The starting design was a 63-residue minibinder whose three helices lay against a largely helical face of the target, a reverse transcriptase zinc-binding domain-containing protein from Anolis carolinensis.

Target sequence: MRILKNISIRIKENYYKVVWRWYLTPIRLNQIDKKYSKKCWRGCQENGTYIHMWWSCKYVQKFWENVFKEIKGITKIEIIGRPEIALLSFMDNIQVSKELKELIANLLTAARLLIAKKWKATILLVNL

Starting design: MSLIEELASNDPELKEFVEYQIEELEELQERVEEEDADEDTKEGVRLQVSRARGVRELIKKLN

A model of the two together, with the target as the first chain:
């Protein structure tokens, strides 16, 4: 929460546009062509917004819980799972060494790429 | 499988996906620099390129 309050609205908007415009969402795909459902592709029946697909969905929340648990096991630093940390790697207010911040940021980025990889495979199966 | 186990699995599809993401981000970086996009956008793209490259290096270290 503190990190979101310290990030300018413009920086947050640009991070969302840059990071997520490469990964189509059900809402974005529906805006492009109305024959596609706006519902989450994981089958949870919620609308597939950017925040839902990357954070709020119950299936991805379980994945994130495991990611943060693993980071604690590796680094011995407990990081409370927050959307700005998971999705943007914003850790400016976390007091750890630069080396640990880089490792954690890379682990969080890898987690996002794993979500994106499974997500692309799901889209292909659903739309074929 | 855990995050570290996935990264250490030497999975060629994961490695290819990471390389593809780096290439896409590097092309985006060139485009936003050429179009003289606002500084926040350029900075955001540079950061995402750096982080995608960091994932590639992390995978190398784990394998």

The binder's N-terminus hydrogen-bonded to target Glu70, and its first helix rested on a hydrophobic patch around target Ala110. The second helix ran from target Lys117 toward Trp22, and the third from target Arg10 to Leu107. All structures and outcomes described here were computed, and none was measured experimentally. Each variant was made from the best design so far, the working design, and compared with it.

## Variant 1: L7K, F17S, R31K, G54L

Together, L7K, F17S, R31K and G54L came out far behind in the prediction, with no reliable pose. Binder Leu7 had contacted target Ala110, and Phe17 had covered target Leu113, Ala116 and Lys117, while the other two positions were peripheral. Polar replacements probably suited these nonpolar contacts poorly, though no swap was isolated.

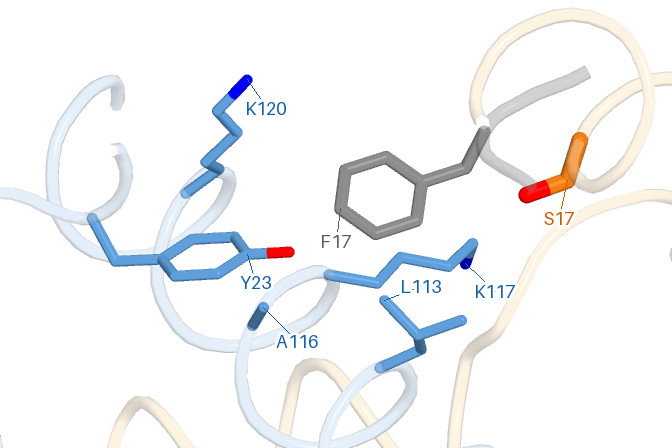
F17S laid onto the earlier pose, with the old side chain gray, the new one orange and target residues, including Leu113, Ala116 and Lys117, blue. Only one of the repeated predictions is pictured each time, with dashes for its possible hydrogen bonds; the text counts only contacts that most of the models share.

## Variant 2: F17V, V55F

The calculation strongly disfavored F17V with V55F and could not place the binder confidently. Valine may have been too short to replace the ring on helix 2, while phenylalanine on helix 3 may have crowded target Thr109, Ala110 and Leu113, where binder Val55 had fitted.

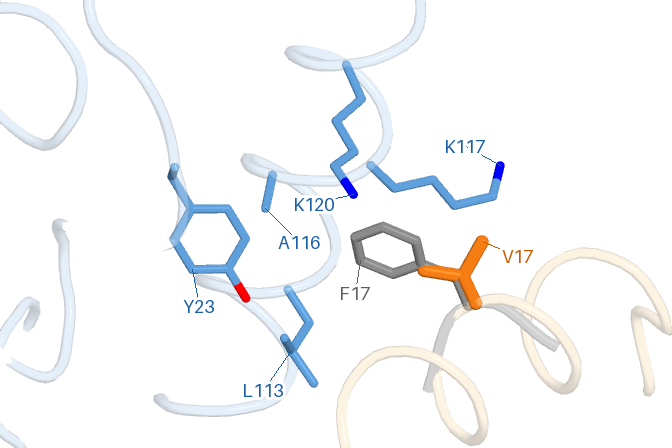
F17V laid onto the earlier pose, beside target Leu113, Ala116 and Lys117.

## Variant 3: E5A, E6D, L7I, Q21K

Combining E5A, E6D, L7I and Q21K was predicted to impair binding severely, and no dependable pose emerged. Binder Glu5 had lacked a steady partner, but Glu6 and Leu7 had met target Leu114 and Ala110, and Gln21 had hydrogen-bonded to target Tyr23. Reshaped packing or a new charge near target Leu113 could have been responsible.

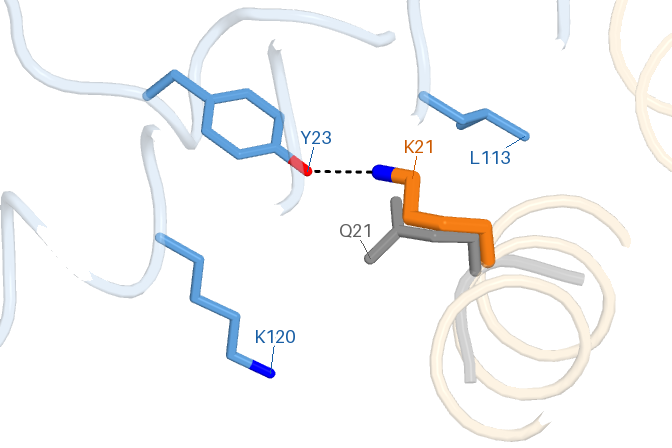
Q21K with target Tyr23, Leu113 and Lys120.

## Variant 4: V45L

V45L was predicted to be harmless but offered no gain and was not kept. On helix 3, valine had rested against target Val18, whereas leucine only grazed target Asn14, suggesting that the original contact contributed little.

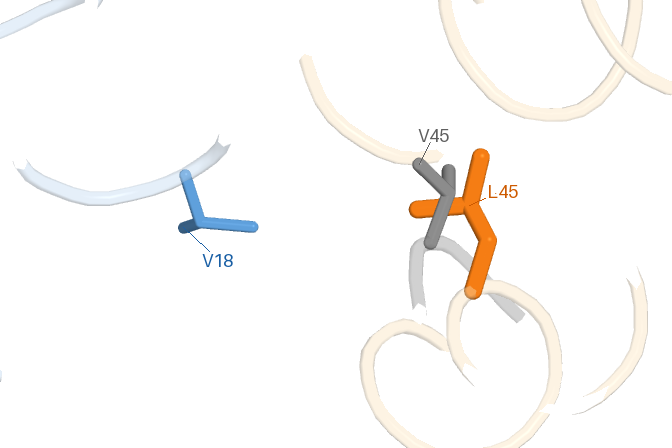
V45L beside target Val18.

## Variant 5: E13L, F17A

The pair E13L and F17A underperformed greatly in silico, leaving the pose uncertain. Binder Glu13 had only brushed target Lys117, so removing the ring that covered target Leu113 and Ala116 seemed the likelier cause.

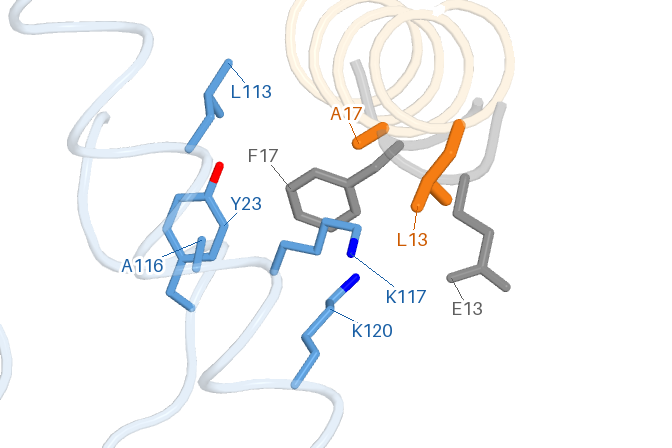
F17A and E13L laid onto the earlier pose, near target Leu113, Ala116 and Lys117.

## Variant 6: L58I

L58I was predicted to improve binding and entered the working design. Near the end of helix 3, isoleucine preserved leucine's contact with target Leu107 and added one with Asn106. Branching closer to the backbone apparently fitted this surface better at the same size and similar hydrophobicity.

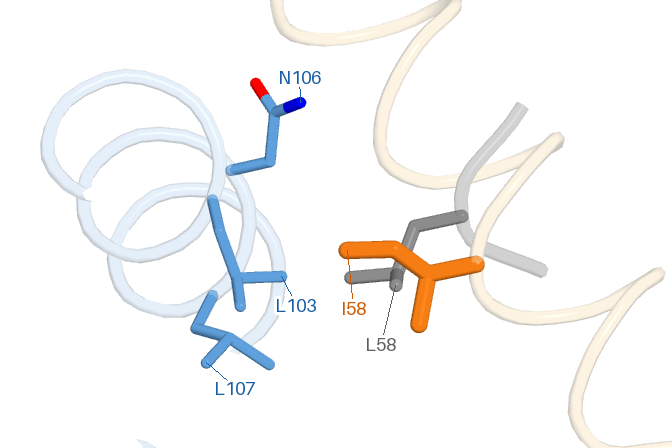
L58I with target Leu103, Asn106 and Leu107.

## Variant 7: L3P, I4R

With L3P and I4R, the design fell far behind in the prediction. Proline retained target Val67 and reached Phe63 and Asn66 but lost Leu107, Ala110 and Ala111, while arginine lost target Ile74. Both backbone hydrogen bonds to target Glu70 disappeared; proline has no amide hydrogen to donate. Gains elsewhere, including a salt bridge from binder Glu6 to target Lys118, did not compensate.

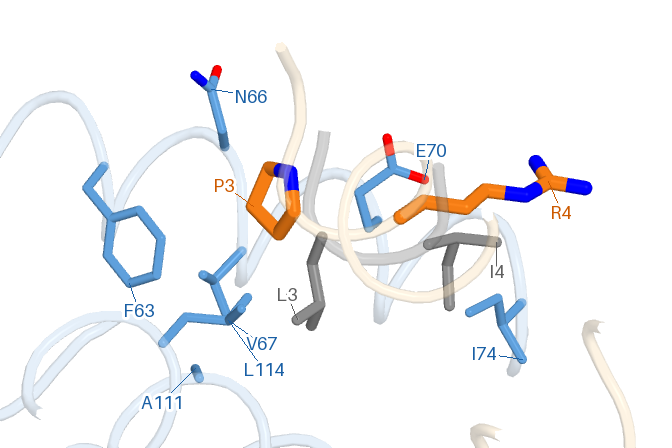
L3P and I4R with target Phe63, Val67, Glu70 and Ile74.

## Variant 8: I4M, F17D

I4M with F17D was predicted to be very harmful. Methionine preserved the contacts with target Glu70 and Ile74, whereas aspartate traded the ring's packing for a salt bridge to target Lys120. That charge pair was probably a poor substitute for buried nonpolar surface.

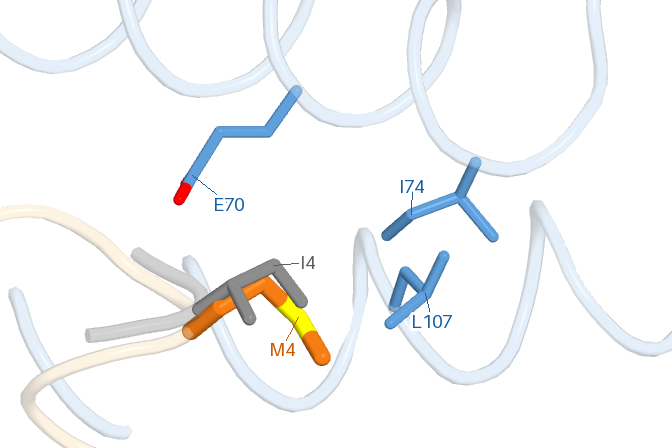
I4M with target Glu70, Ile74 and Leu107.

## Variant 9: L25A

The single swap L25A was disfavored by the calculation. Neither side chain at this helix 2 position touched the target consistently, so the contacts did not explain the loss.

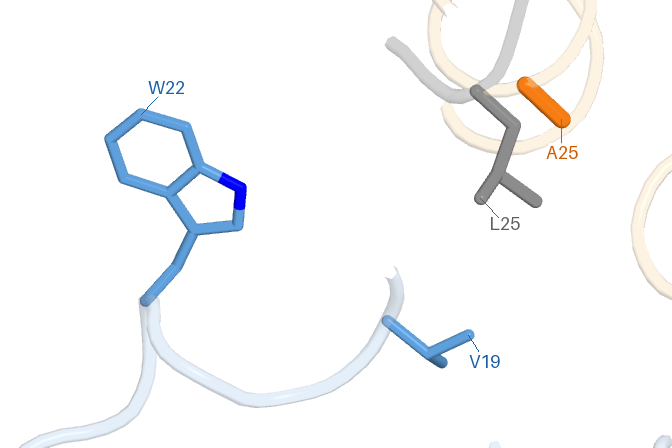
L25A near target Val19 and Trp22.

## Variant 10: S2D, D40P, E43M, Q48E

The set S2D, D40P, E43M and Q48E underperformed in silico. Binder Asp2 replaced a hydrogen bond to target Glu70 with a close approach of like charges. This repulsion may have outweighed gains on helix 3, where Pro40 met target Ile11 and Glu48 hydrogen-bonded to target Tyr15. Binder position 43 still had no steady partner.

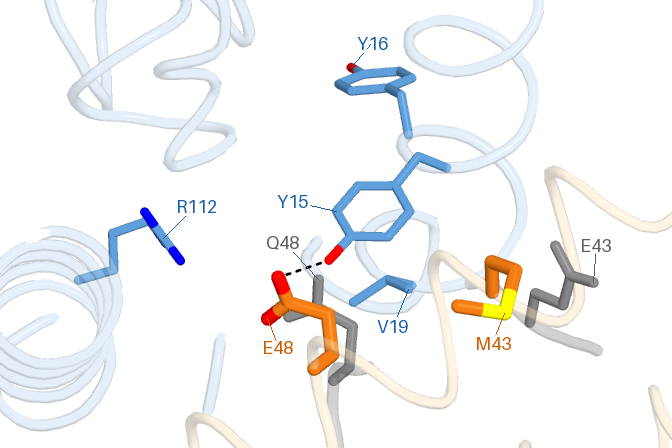
Q48E and E43M with target Tyr15, Val19 and Arg112.

## Variant 11: E13W, I58Y

E13W and I58Y together were predicted to impair binding greatly, and the pose became unreliable. Tyrosine may have been too bulky for isoleucine's place against target Asn106 and Leu107, although tryptophan near target Lys117 could also have contributed.

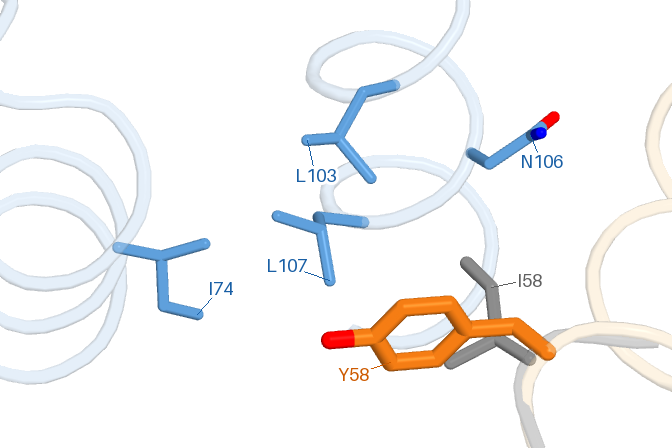
I58Y with target Ile74, Leu103, Asn106 and Leu107.

## Variant 12: L7W

L7W alone was heavily disfavored by the calculation, which found no convincing pose. Leucine on helix 1 had sat against the small target Ala110, where there was probably no room for a rigid indole ring.

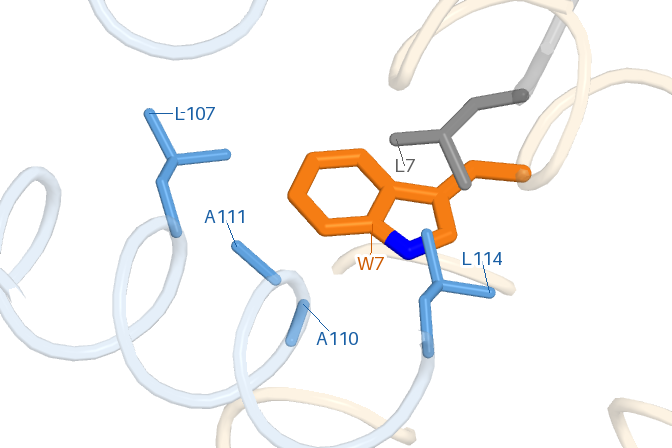
L7W among target Leu107, Ala110, Ala111 and Leu114.

## Variant 13: G44A

G44A came out level in the prediction and was not retained. The added methyl group on helix 3 turned a glancing contact with target Asn14 into packing, evidently too small a change to matter alone.

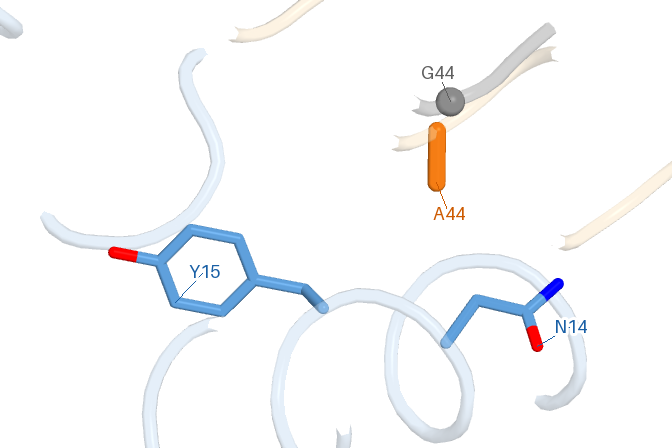
G44A beside target Asn14 and Tyr15.

## Variant 14: E13Q, R51L

Pairing E13Q with R51L underperformed by a wide margin in silico. Binder position 13 still only skimmed target Lys117. On helix 3, leucine kept packing against target Ala105 and Thr109 and removed a like charge near Arg112, but forfeited arginine's hydrogen bond to the target Leu88 backbone. Binder Leu3 and Ile58 also lost contacts, suggesting that arginine had helped to seat the whole binder.

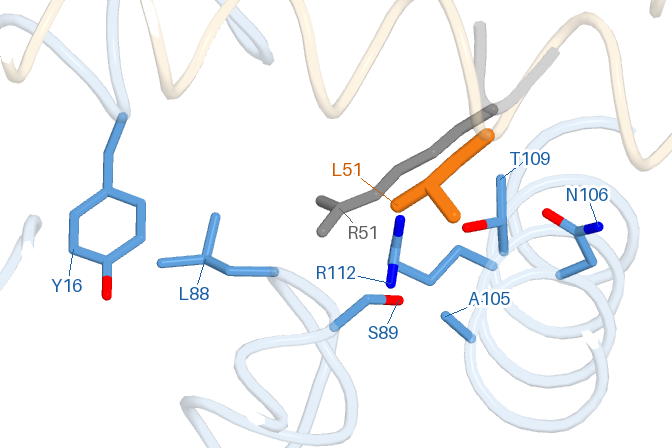
R51L with target Leu88, Ala105, Thr109 and Arg112.

## Variant 15: D11E, L47Q

The swaps D11E and L47Q were predicted to be highly harmful and yielded no trustworthy pose. Binder Asp11, in a loop, had scarcely reached target Lys117, and Leu47 on helix 3 had no steady partner, so the contacts left this result unexplained.

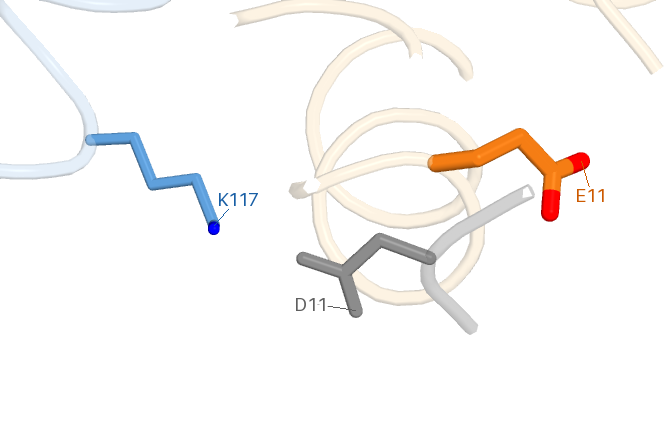
D11E beside target Lys117.

## Variant 16: Q21N, K42R

Q21N with K42R came out ahead in the prediction, and both were carried forward. The shorter binder Asn21 stayed against target Leu113 but lost the hydrogen bond to Tyr23, while binder position 42 made no steady contact before or after. These contacts did not account for the gain.

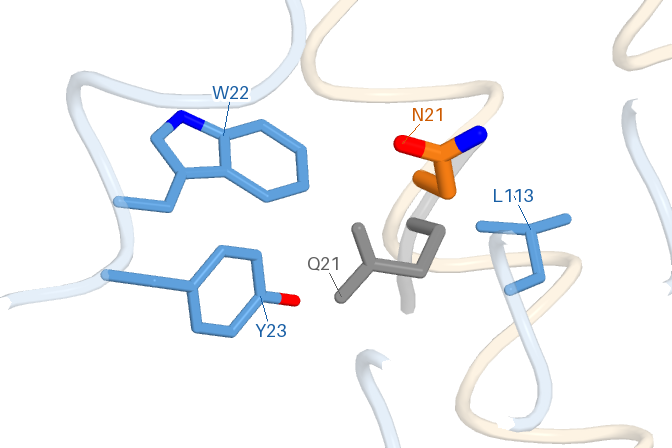
Q21N with target Trp22, Tyr23 and Leu113.

## Variant 17: E6M, L25A, G44A, A52L

The calculation favored E6M, L25A, G44A and A52L together, and all joined the working design. Binder Met6 kept the contact with target Leu114, now with a nonpolar side chain, and binder Leu52 newly reached target Leu113. Two marginal positions also engaged: binder Ala25 with target Trp22, and binder Ala44 with target Asn14 and Tyr15. Elsewhere, binder Tyr20, Thr41 and Leu47 gained contacts with target Ile123, Asn14 and Tyr15, respectively.

Alone, L25A had been disfavored and G44A neutral. The benefit may therefore have come from the two larger hydrophobic residues, or from a closer fit that required the combination.

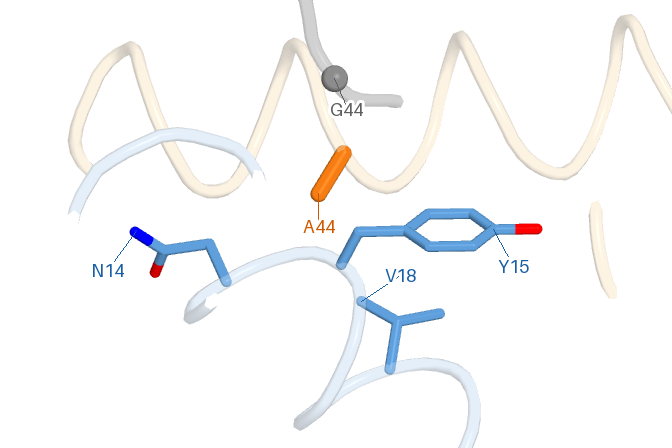
G44A with target Asn14, Tyr15 and Val18.

## Variant 18: F17Y, N21R, A25L, V55L

F17Y, N21R, A25L and V55L jointly came out far behind in the prediction, without a credible pose. Binder Phe17, Asn21 and Val55 had surrounded target Leu113, while binder Asn21 and Ala25 had engaged target Trp22. Every swap added bulk, so overcrowding was a plausible cause.

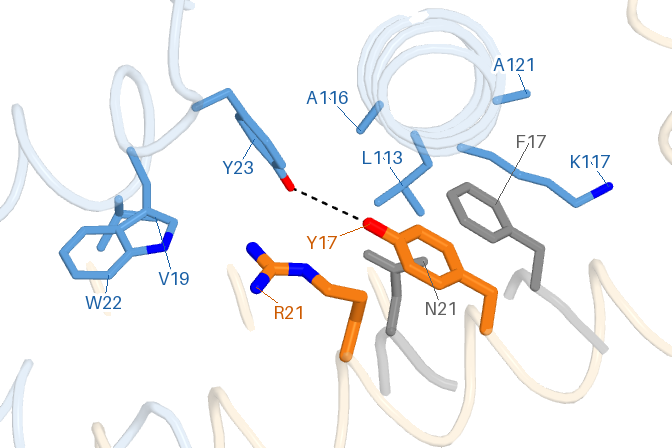
F17Y and N21R with target Trp22, Tyr23, Leu113 and Lys117.

## Variant 19: D40P

D40P was neutral in the calculation and was not adopted. Early in helix 3, proline still touched target Arg10 but gave up aspartate's salt bridge to it and the contact with target Ile11. Binder Asp38 took over the bridge, perhaps compensating, while binder Tyr20 and Glu24 lost packing against target Ile123 and Trp22.

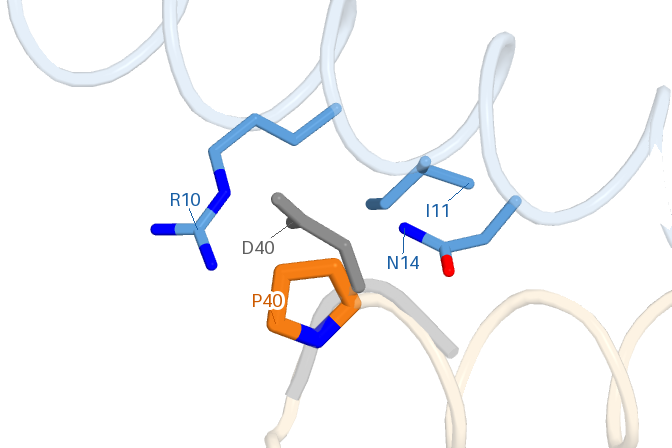
D40P with target Arg10, Ile11 and Asn14.

## The resulting design and the target's preferences

The best design was variant 17, which carried E6M, Q21N, L25A, K42R, G44A, A52L and L58I and far outperformed the starting design in silico.

Final design: MSLIEMLASNDPELKEFVEYNIEEAEELQERVEEEDADEDTREAVRLQVSRLRGVREIIKKLN

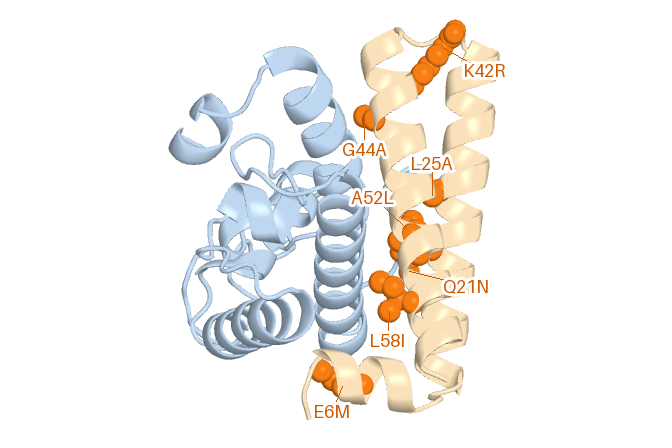
The final complex, with the target pale blue, the binder pale orange and side chains that differ from the start as orange spheres.

The predictions favored a closely fitted hydrophobic center. Binder Leu3, Met6, Leu7 and Leu14 covered the target surface from Leu107 to Leu114, while binder Phe17, Leu52 and Val55 gathered around target Leu113. Isoleucine was preferred to leucine at binder position 58, and small residues at 21, 25 and 44 suited the final combination, although none was shown to help alone.

Polar contacts framed this center in the favored model. Binder Ser2 and the backbone of residues 3 and 4 hydrogen-bonded to target Glu70, and binder Arg51 to target Tyr15 and the backbone of Leu88 and Ser89. Acidic binder residues at 11 and 13 paired with target Lys117, and one at 40, or alternatively 38, with target Arg10.

The calculations disfavored tryptophan at binder position 7 and every variant that replaced Phe17, although that residue was never changed alone. They likewise argued against combinations that enlarged positions 55 or 58, removed Arg51, or placed aspartate at 2 or proline at 3. Overall, predicted binding was best when nonpolar contact grew without crowding and the hydrogen bonds to target Glu70 and Leu88 stayed intact.